Mutating an antibody Fv against a Bacillus AbrB/MazE/SpoVT family protein

The target, an AbrB/MazE/SpoVT family DNA-binding domain-containing protein, or possibly one domain of it: MTIIKKIDKNGQITIPKDMLRELNFKDGLFVSVYRRQHLIIIEQKVNDAVSQCVLRNGRVSVPVELRYLLKIDNFTRLEVNVCLSTQKVFIKPLLQ

The starting antibody Fv: VH: QVQLQESGPGLVAPSQSLSITCTVSGFSLSDVVLNWVRQPPGKGLEWLGMIAPRGKAYYNSALKSRLSISKDNSKSQVFLKMNSLHTDDTARYYCARHNRSSTFYWGQGTTLTVSS VL: DIVLTQSPASLSASVGETVTITCRASGNNFIEIAWYQQKQGKSPQLLVYSNSKTADGVPSRFSGSGSGTQYSLKINSLQPEDFGSYYCQHTLSDFSTFGGGTKLEIK

Co-folded model of the target and the binder:
Amino acid sequence: MTIIKKIDKNGQITIPKDMLRELNFKDGLFVSVYRRQHLIIIEQKVNDAVSQCVLRNGRVSVPVELRYLLKIDNFTRLEVNVCLSTQKVFIKPLLQ
Amino acid sequence: QVQLQESGPGLVAPSQSLSITCTVSGFSLSDVVLNWVRQPPGKGLEWLGMIAPRGKAYYNSALKSRLSISKDNSKSQVFLKMNSLHTDDTARYYCARHNRSSTFYWGQGTTLTVSS
Amino acid sequence: DIVLTQSPASLSASVGETVTITCRASGNNFIEIAWYQQKQGKSPQLLVYSNSKTADGVPSRFSGSGSGTQYSLKINSLQPEDFGSYYCQHTLSDFSTFGGGTKLEIK
Repeated sequence: MTIIKKIDKNGQITIPKDMLRELNFKDGLFVSVYRRQHLIIIEQKVNDAVSQCVLRNGRVSVPVELRYLLKIDNFTRLEVNVCLSTQKVFIKPLLQ
Repeated sequence: QVQLQESGPGLVAPSQSLSITCTVSGFSLSDVVLNWVRQPPGKGLEWLGMIAPRGKAYYNSALKSRLSISKDNSKSQVFLKMNSLHTDDTARYYCARHNRSSTFYWGQGTTLTVSS
Repeated sequence: DIVLTQSPASLSASVGETVTITCRASGNNFIEIAWYQQKQGKSPQLLVYSNSKTADGVPSRFSGSGSGTQYSLKINSLQPEDFGSYYCQHTLSDFSTFGGGTKLEIK
């Protein structure tokens, strides 16, 4: 089931606790946050090829570059889902 | 070294129940999702279900009423149970995991024949 | 649930040819496509994941592409070892499905 979120004033998105538990993503995890077409992908960092971010208190910073490219502000609704098998979080900005 | 090995009864009569075990090594079942897939002779792949690291199982909606997936992390085993078998359930049954680093591991599969 | 329609169901081609296999999804929300090769009597092997990323150890002649509801696996300069069946797969949080498969025969 998809969940709707927004970027907070600090440029962070809160990932639902149930999604984090099913992914087994723990506090302090280093993550890669990158764009695929119109989606933002978050996954456990496996190399240095993408932006380095930390999952802390259920939150992940969304890089400014991605927010500008996808036209995301504090009012933009973001659809959040996961792929458990590939252990990825998918974020889709909802256009209005 | 990552390994997955399926084991099952081989031959089962219709209306009986199937129990197949996937034994894994080289990783912890508490860290990954494990999938069950089957392939009838000469036909394509069919996803049966999966079990998440925390033990919640998810099923193919068409088969959900007959399937049960469970695991024992301490024994490194995942179990597939299917009730009310039909001859159409004759297939090779695989367990498989996806690796976030793009490596995918399948077992060799085990053949189930449902015949009187 | 997403249904994957894979085409063609079978294909014959000569060594050195380029072939394309397609996979159409019934919806376009959160599409995560993988492609597998299965040789006769063997387990499936991952070729492409995340729509277009080539798996480790897979020859560069294999490539995945697509967007929206249309996804493709392209095999450049076919080799004799490319004979077999090919499947696309979609996975989401509580669900997965496979395309119907494409049998590739080498002339």

Antibody residues are marked HC (heavy chain) or LC (light chain) and numbered sequentially along each chain. Unmarked residues belong to the target. Every structure and binding outcome here is a computer prediction, not a measurement.

The site centers on the target's Leu84–Thr86 loop and its flanking strands. In the starting design, the heavy chain packs against this loop and reaches Arg21, Asn24 and Gln44. The light chain covers the strand surface around Phe90, with the positively charged Arg36, Lys88 and Lys92 nearby.

The first mutant combines HC p.Arg100Tyr, LC p.Asn29Phe and LC p.Thr91Val, and ranks about level with the starting design. In CDR-H3, HC Tyr100 trades the arginine's hydrogen bond to Gln44 for packing on Val46. LC Phe29 cannot keep the asparagine's bond to Lys92, and LC Val91 no longer packs on Cys83. New packing by HC Ala52 on Leu84 and LC Leu92 on Lys88 may offset these losses. The starting design is kept.

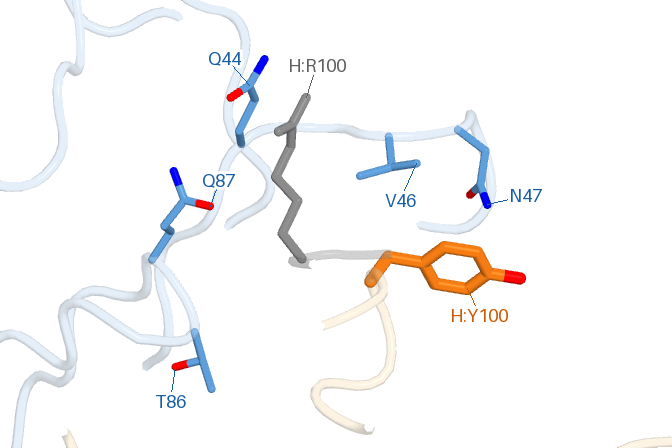
HC p.Arg100Tyr near Gln44 and Val46, with the old side chain in gray, the new one in orange and target residues in blue. These views use one predicted model apiece and draw its polar contacts as dashes; the discussion ignores those that don't recur across predictions.

With HC p.Ala52Lys, LC p.Phe30Trp and LC p.Asn51Glu, computed binding goes down sharply. The model cannot place this antibody reliably, so its contacts are unknown. In the starting design, LC Phe30 of CDR-L1 lies against Leu39, Glu79, Asn81, Phe90 and Lys92, while HC Ala52 and LC Asn51 only graze Glu22 and Arg36, respectively. All the replacements are larger and could crowd the interface, but none can be singled out.

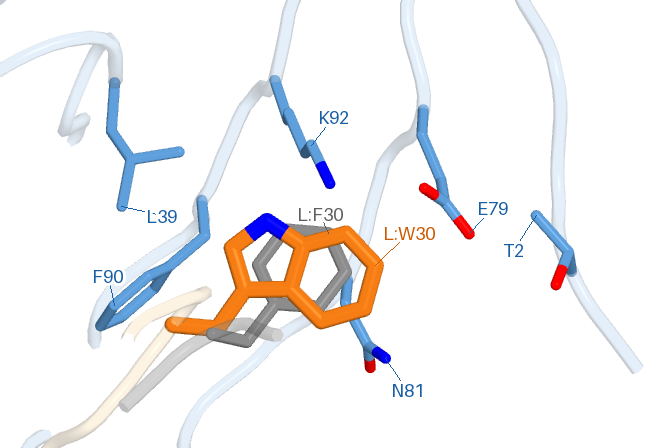
LC p.Phe30Trp with Leu39, Glu79, Asn81, Phe90 and Lys92.

A mutant carrying HC p.Pro53Ile, HC p.Asn99Lys and HC p.Arg100Gly ranks far higher and becomes the best design so far. HC Ile53 lightly touches Glu22, Leu23 and Asn24, where proline only brushed Glu22. HC Lys99, like the asparagine, has no stable contact. HC Gly100 gives up Gln44 and lies close to Ser85, Thr86 and Gln87. Elsewhere, HC Arg54 gains packing on Glu22 and HC Ser101 on Thr86, while HC Ser30 loses its backbone bond to Asn24. The loops may settle better, though the credit belongs to the set.

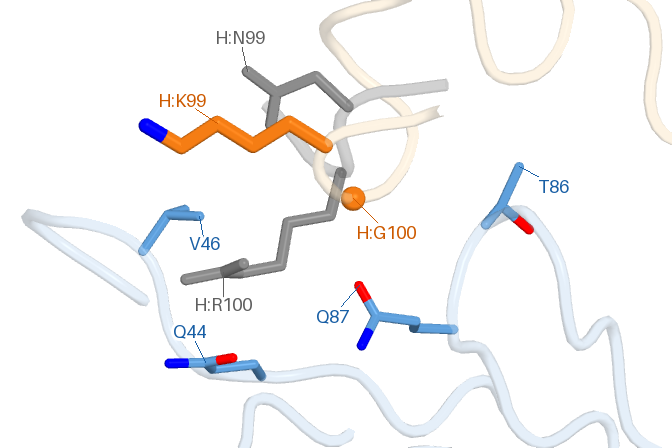
HC p.Arg100Gly and HC p.Asn99Lys with Gln44, Val46, Thr86 and Gln87.

HC p.Tyr58Leu, in CDR-H2, is expected to give a weaker binder and is dropped. The tyrosine packs on Leu84, whereas leucine makes no lasting contact. HC Val33 also leaves Leu84, although HC Ala52 moves onto it. The longer aromatic side chain probably helps enclose this hydrophobic target residue.

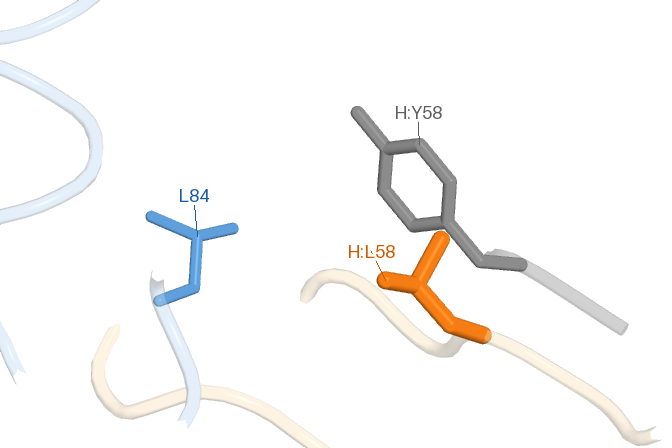
HC p.Tyr58Leu beside Leu84.

Computed binding goes down with HC p.Gly100Phe. The new ring packs on Gln44, replacing glycine's light contact with Ser85, Thr86 and Gln87, and HC Ser101 comes off Thr86. Glycine's small size or flexibility may suit this part of CDR-H3 better than a side chain reaching toward Gln44, and it stays.

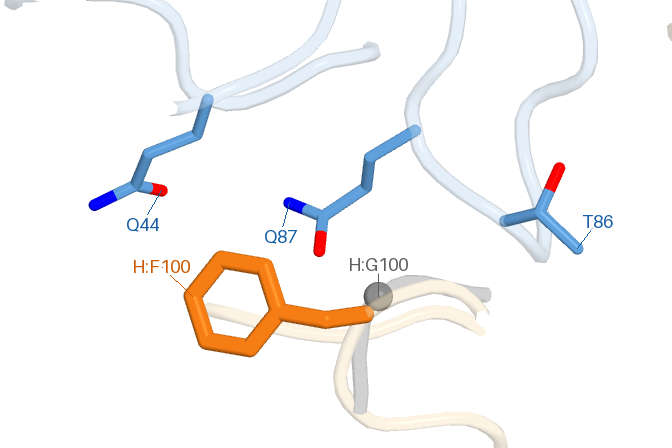
HC p.Gly100Phe with Gln44, Thr86 and Gln87.

The HC p.Ile53Trp mutant ranks far lower than the best design so far. Tryptophan packs on Asn24, which isoleucine only skims, but HC His98 and HC Ser101 both lose their packing on Thr86. A bulky ring at this edge of the site may tilt the heavy chain away from the central loop.

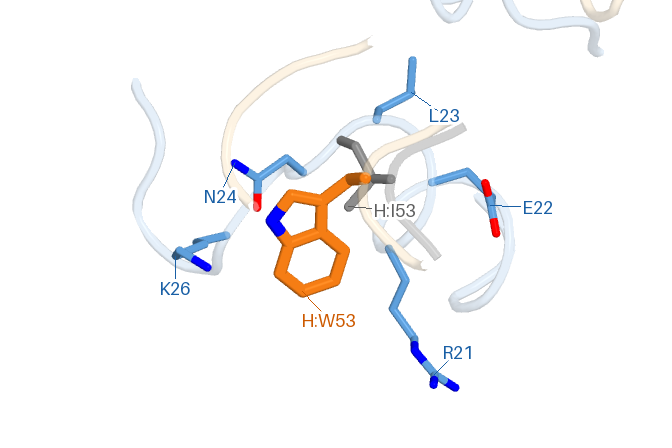
HC p.Ile53Trp with Arg21, Glu22, Leu23, Asn24 and Lys26.

HC p.Phe104Ile raises computed binding and is carried forward. Neither side chain at this CDR-H3 position has a stable target contact, and HC Ser101 even loses its packing on Thr86. The contacts do not explain the gain, which might come from an indirect change in loop shape.

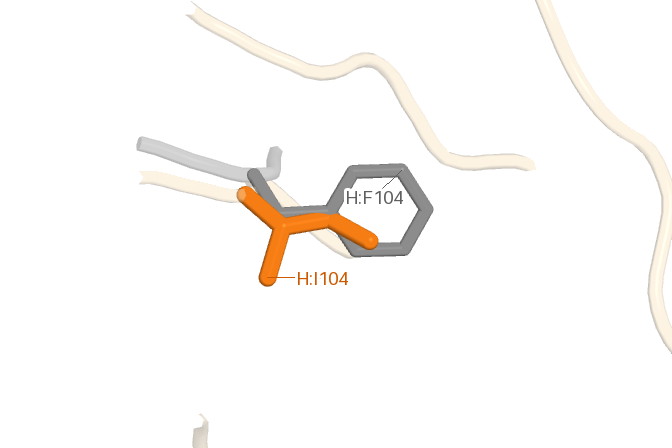
HC p.Phe104Ile, with no target residue close enough to be drawn.

With HC p.Val33Ile, in CDR-H1, the design is expected to be a much weaker binder. Isoleucine packs on Leu84 and Ser85 just as valine does. However, the backbones of HC Ile53 and HC Arg54, which hydrogen-bond to Glu22 in the best design so far, both let go. The space seems so snug that one extra methylene shifts neighboring CDR-H2.

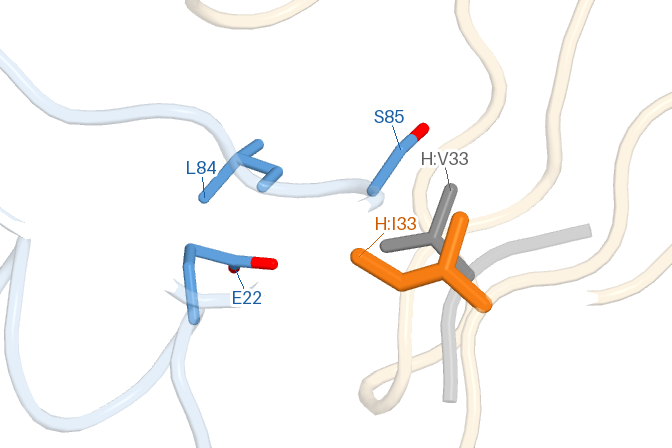
HC p.Val33Ile with Glu22, Leu84 and Ser85.

In CDR-L3, LC p.Ser93Val ranks lower. The serine pairs backbone to backbone with Val82 and Leu84 and also bonds to the backbone of Met1. Valine loses these bonds and packs on Phe90, while LC Asp94 takes up contact with Cys83 and Leu84. A branched side chain may prevent the close approach that backbone pairing needs.

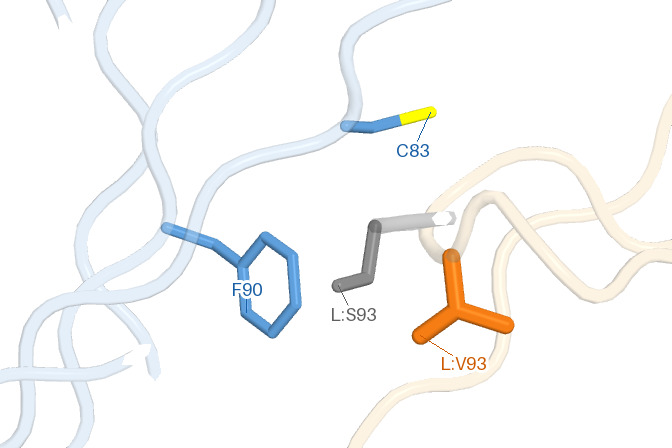
LC p.Ser93Val with Cys83 and Phe90, the old binder laid onto the new pose.

Combining HC p.Val33Ile, HC p.Ala52His and LC p.Phe30Asn sends computed binding far down. No dependable binding arrangement emerges. Asparagine removes the aromatic ring that lay against Leu39 and Phe90, and histidine adds bulk near Glu22. Since HC p.Val33Ile alone already causes a large drop, this mutant says little about its other mutations.

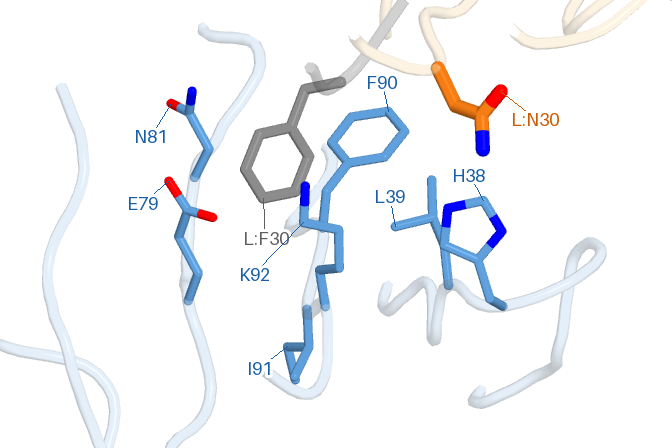
LC p.Phe30Asn near Leu39, Phe90 and Lys92, the mutant laid onto the earlier design's pose.

LC p.Ser50Gln, in CDR-L2, is predicted to make a weaker binder. Serine hydrogen-bonds to Lys88, while the longer glutamine bonds to Tyr34 instead. LC Asp94 gains contact with Leu84, without making up the difference. A short polar side chain appears better placed to meet the lysine.

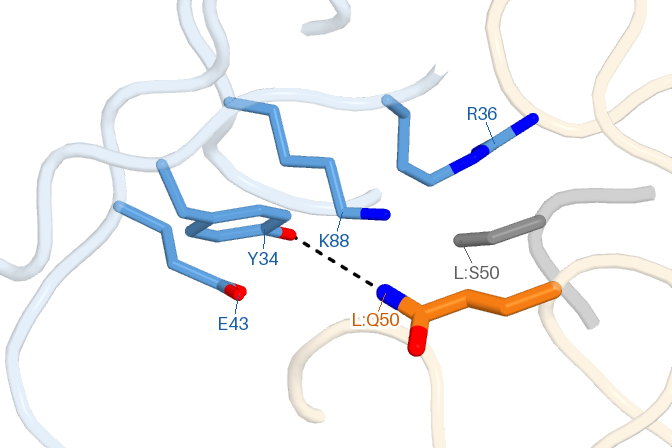
LC p.Ser50Gln with Tyr34, Arg36, Glu43 and Lys88.

The HC p.Ser101Gly mutant ranks below the best design so far. Here the serine also hydrogen-bonds to Lys88, whereas glycine has no hydroxyl and merely brushes Glu43, Thr86 and Lys88. Together with the previous mutant, this suggests that Lys88 is best served by a polar partner from each chain.

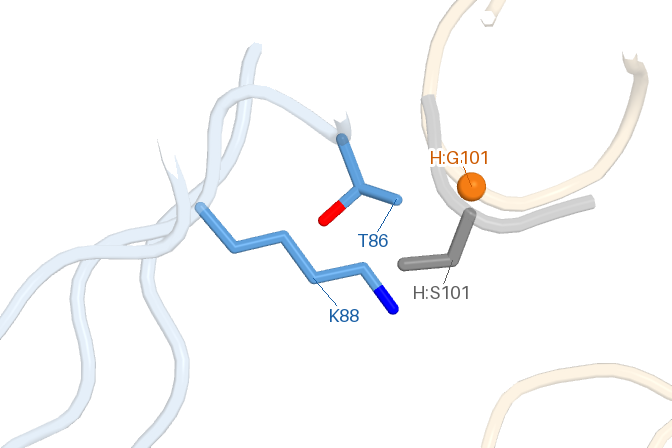
HC p.Ser101Gly with Thr86 and Lys88.

HC p.His98Thr lowers computed binding. Histidine packs on Ser85 and Thr86, and the smaller threonine replaces this with a hydrogen bond to the Ser85 backbone. HC Ser101 regains Thr86, but HC Val33 leaves Leu84, HC Asn35 loses its bond to Ser85, and HC Ile53 loses its bond to Glu22. The ring probably helps seat the target loop for these other contacts.

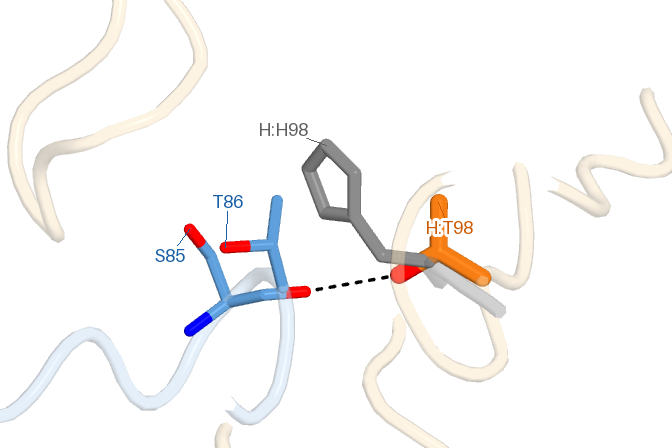
HC p.His98Thr with Ser85 and Thr86.

HC p.Arg54Lys leaves computed binding essentially unchanged. The arginine forms a salt bridge with Asp18, packs on Arg21 and Glu22, and bonds to Glu22 through its backbone. Lysine keeps only the packing on Glu22 and the same closeness to the positive charge of Arg21. The lost contacts seem to matter little on their own, and arginine is retained.

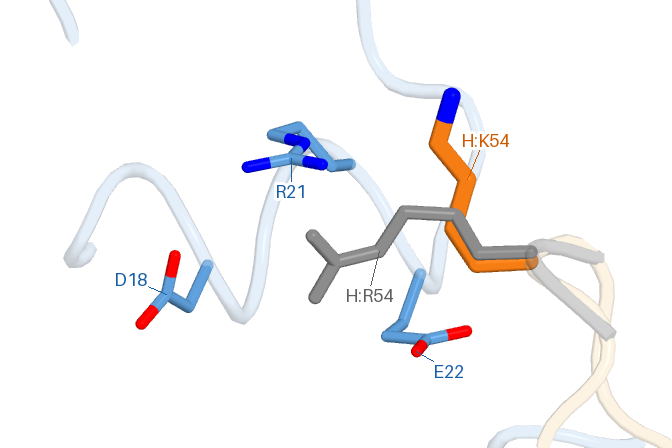
HC p.Arg54Lys with Asp18, Arg21 and Glu22.

A much weaker binder is expected from LC p.Glu32Met. This CDR-L1 glutamate forms salt bridges with Arg36 and Lys88 and packs on Phe90, while uncharged methionine only grazes Arg36. The LC Ser50 bond to Lys88 and the CDR-H2 backbone bonds to Glu22 disappear too. A negative charge in this basic patch likely helps position the whole Fv.

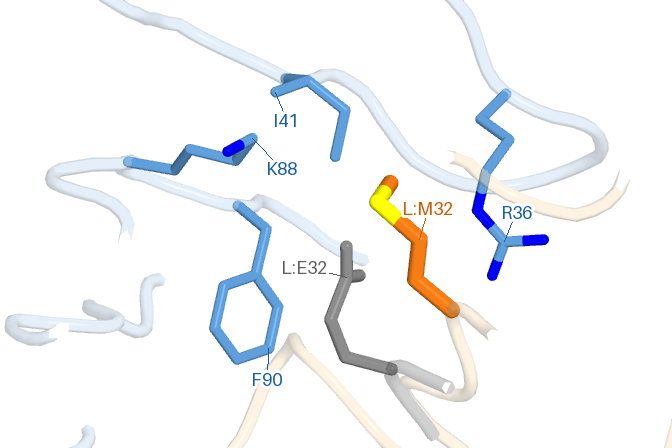
LC p.Glu32Met with Arg36, Ile41, Lys88 and Phe90.

Together, HC p.Val33Leu, HC p.Tyr58His and LC p.Ser93Glu rank far lower. HC Leu33 still packs on Leu84 and Ser85, and HC His58 touches Leu84 only lightly, as the tyrosine does by this stage. LC Glu93 adds contacts with Met1 and Asn81 and keeps the backbone pairing with Val82, but not with Leu84. HC Met50 comes off Leu84, and HC Ile53 off Glu22 and Asn24. Crowding at HC 33 and LC 93 would fit the earlier mutants, though the effects cannot be separated.

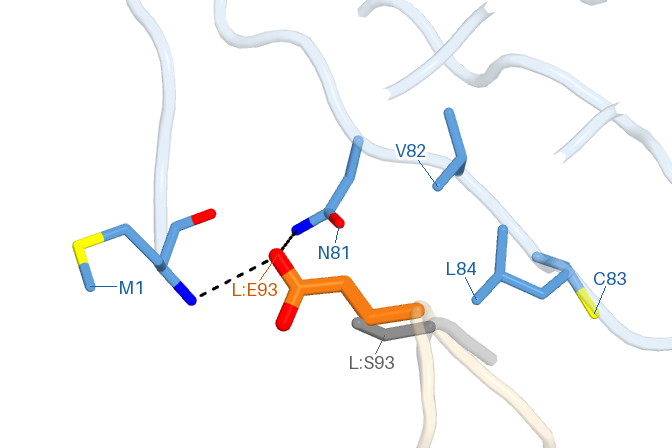
LC p.Ser93Glu with Met1, Asn81, Val82, Cys83 and Leu84.

With LC p.Ser93Gly, computed binding goes up, and the mutation is kept. Glycine gives up the bond to Met1 but preserves the backbone pairing with both Val82 and Leu84. Set beside valine and glutamate, this suggests that the position works through its main chain, which fits most easily with no side chain in the way.

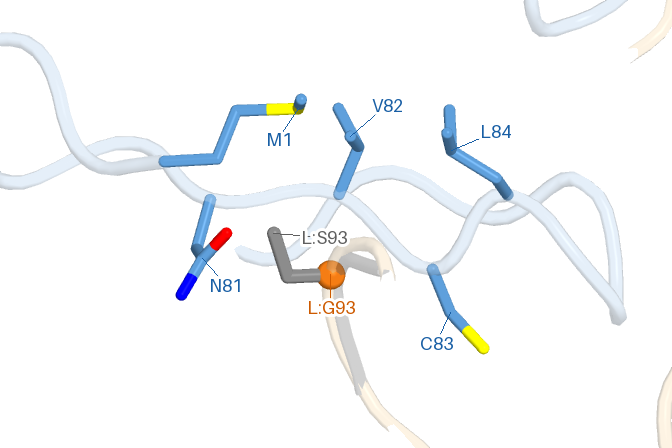
LC p.Ser93Gly with Met1, Asn81, Val82, Cys83 and Leu84.

The best design overall carries HC p.Pro53Ile, HC p.Asn99Lys, HC p.Arg100Gly, HC p.Phe104Ile and LC p.Ser93Gly. It ranks far higher than the starting design, and its interface is predicted with confidence.

Its sequence is: VH: QVQLQESGPGLVAPSQSLSITCTVSGFSLSDVVLNWVRQPPGKGLEWLGMIAIRGKAYYNSALKSRLSISKDNSKSQVFLKMNSLHTDDTARYYCARHKGSSTIYWGQGTTLTVSS VL: DIVLTQSPASLSASVGETVTITCRASGNNFIEIAWYQQKQGKSPQLLVYSNSKTADGVPSRFSGSGSGTQYSLKINSLQPEDFGSYYCQHTLGDFSTFGGGTKLEIK

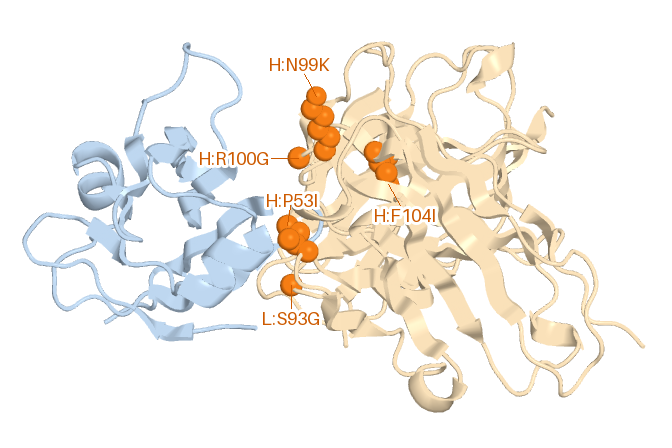
The whole final complex, with the target in pale blue, the binder in pale orange and side chains that differ from the start as orange spheres.

Against this target, the predictions favor a close fit around the Leu84–Thr86 loop: a compact valine at HC 33, tyrosine at HC 58 and histidine at HC 98, supported by HC Asn35 and HC Met50. Glycine is preferred at LC 93, for backbone pairing with Val82 and Leu84, and at HC 100. Isoleucine at HC 53 fits beside Glu22 and Asn24, HC 54 accepts arginine or lysine, and isoleucine at HC 104 helps without a steady target contact.

On the strand surface, the predictions favor serines at LC 50 and HC 101 for Lys88, and glutamate at LC 32, although only its packing on Phe90 persists in the final model. LC Phe30 covers the patch around Leu39 and Phe90 and is sensible to keep, though it is never mutated alone. The changes predicted to weaken binding, and so best avoided, are added bulk at HC 33, HC 53, HC 100 or LC 93, smaller side chains at HC 58 or HC 98, and loss of the polar or acidic partners of Arg36 and Lys88.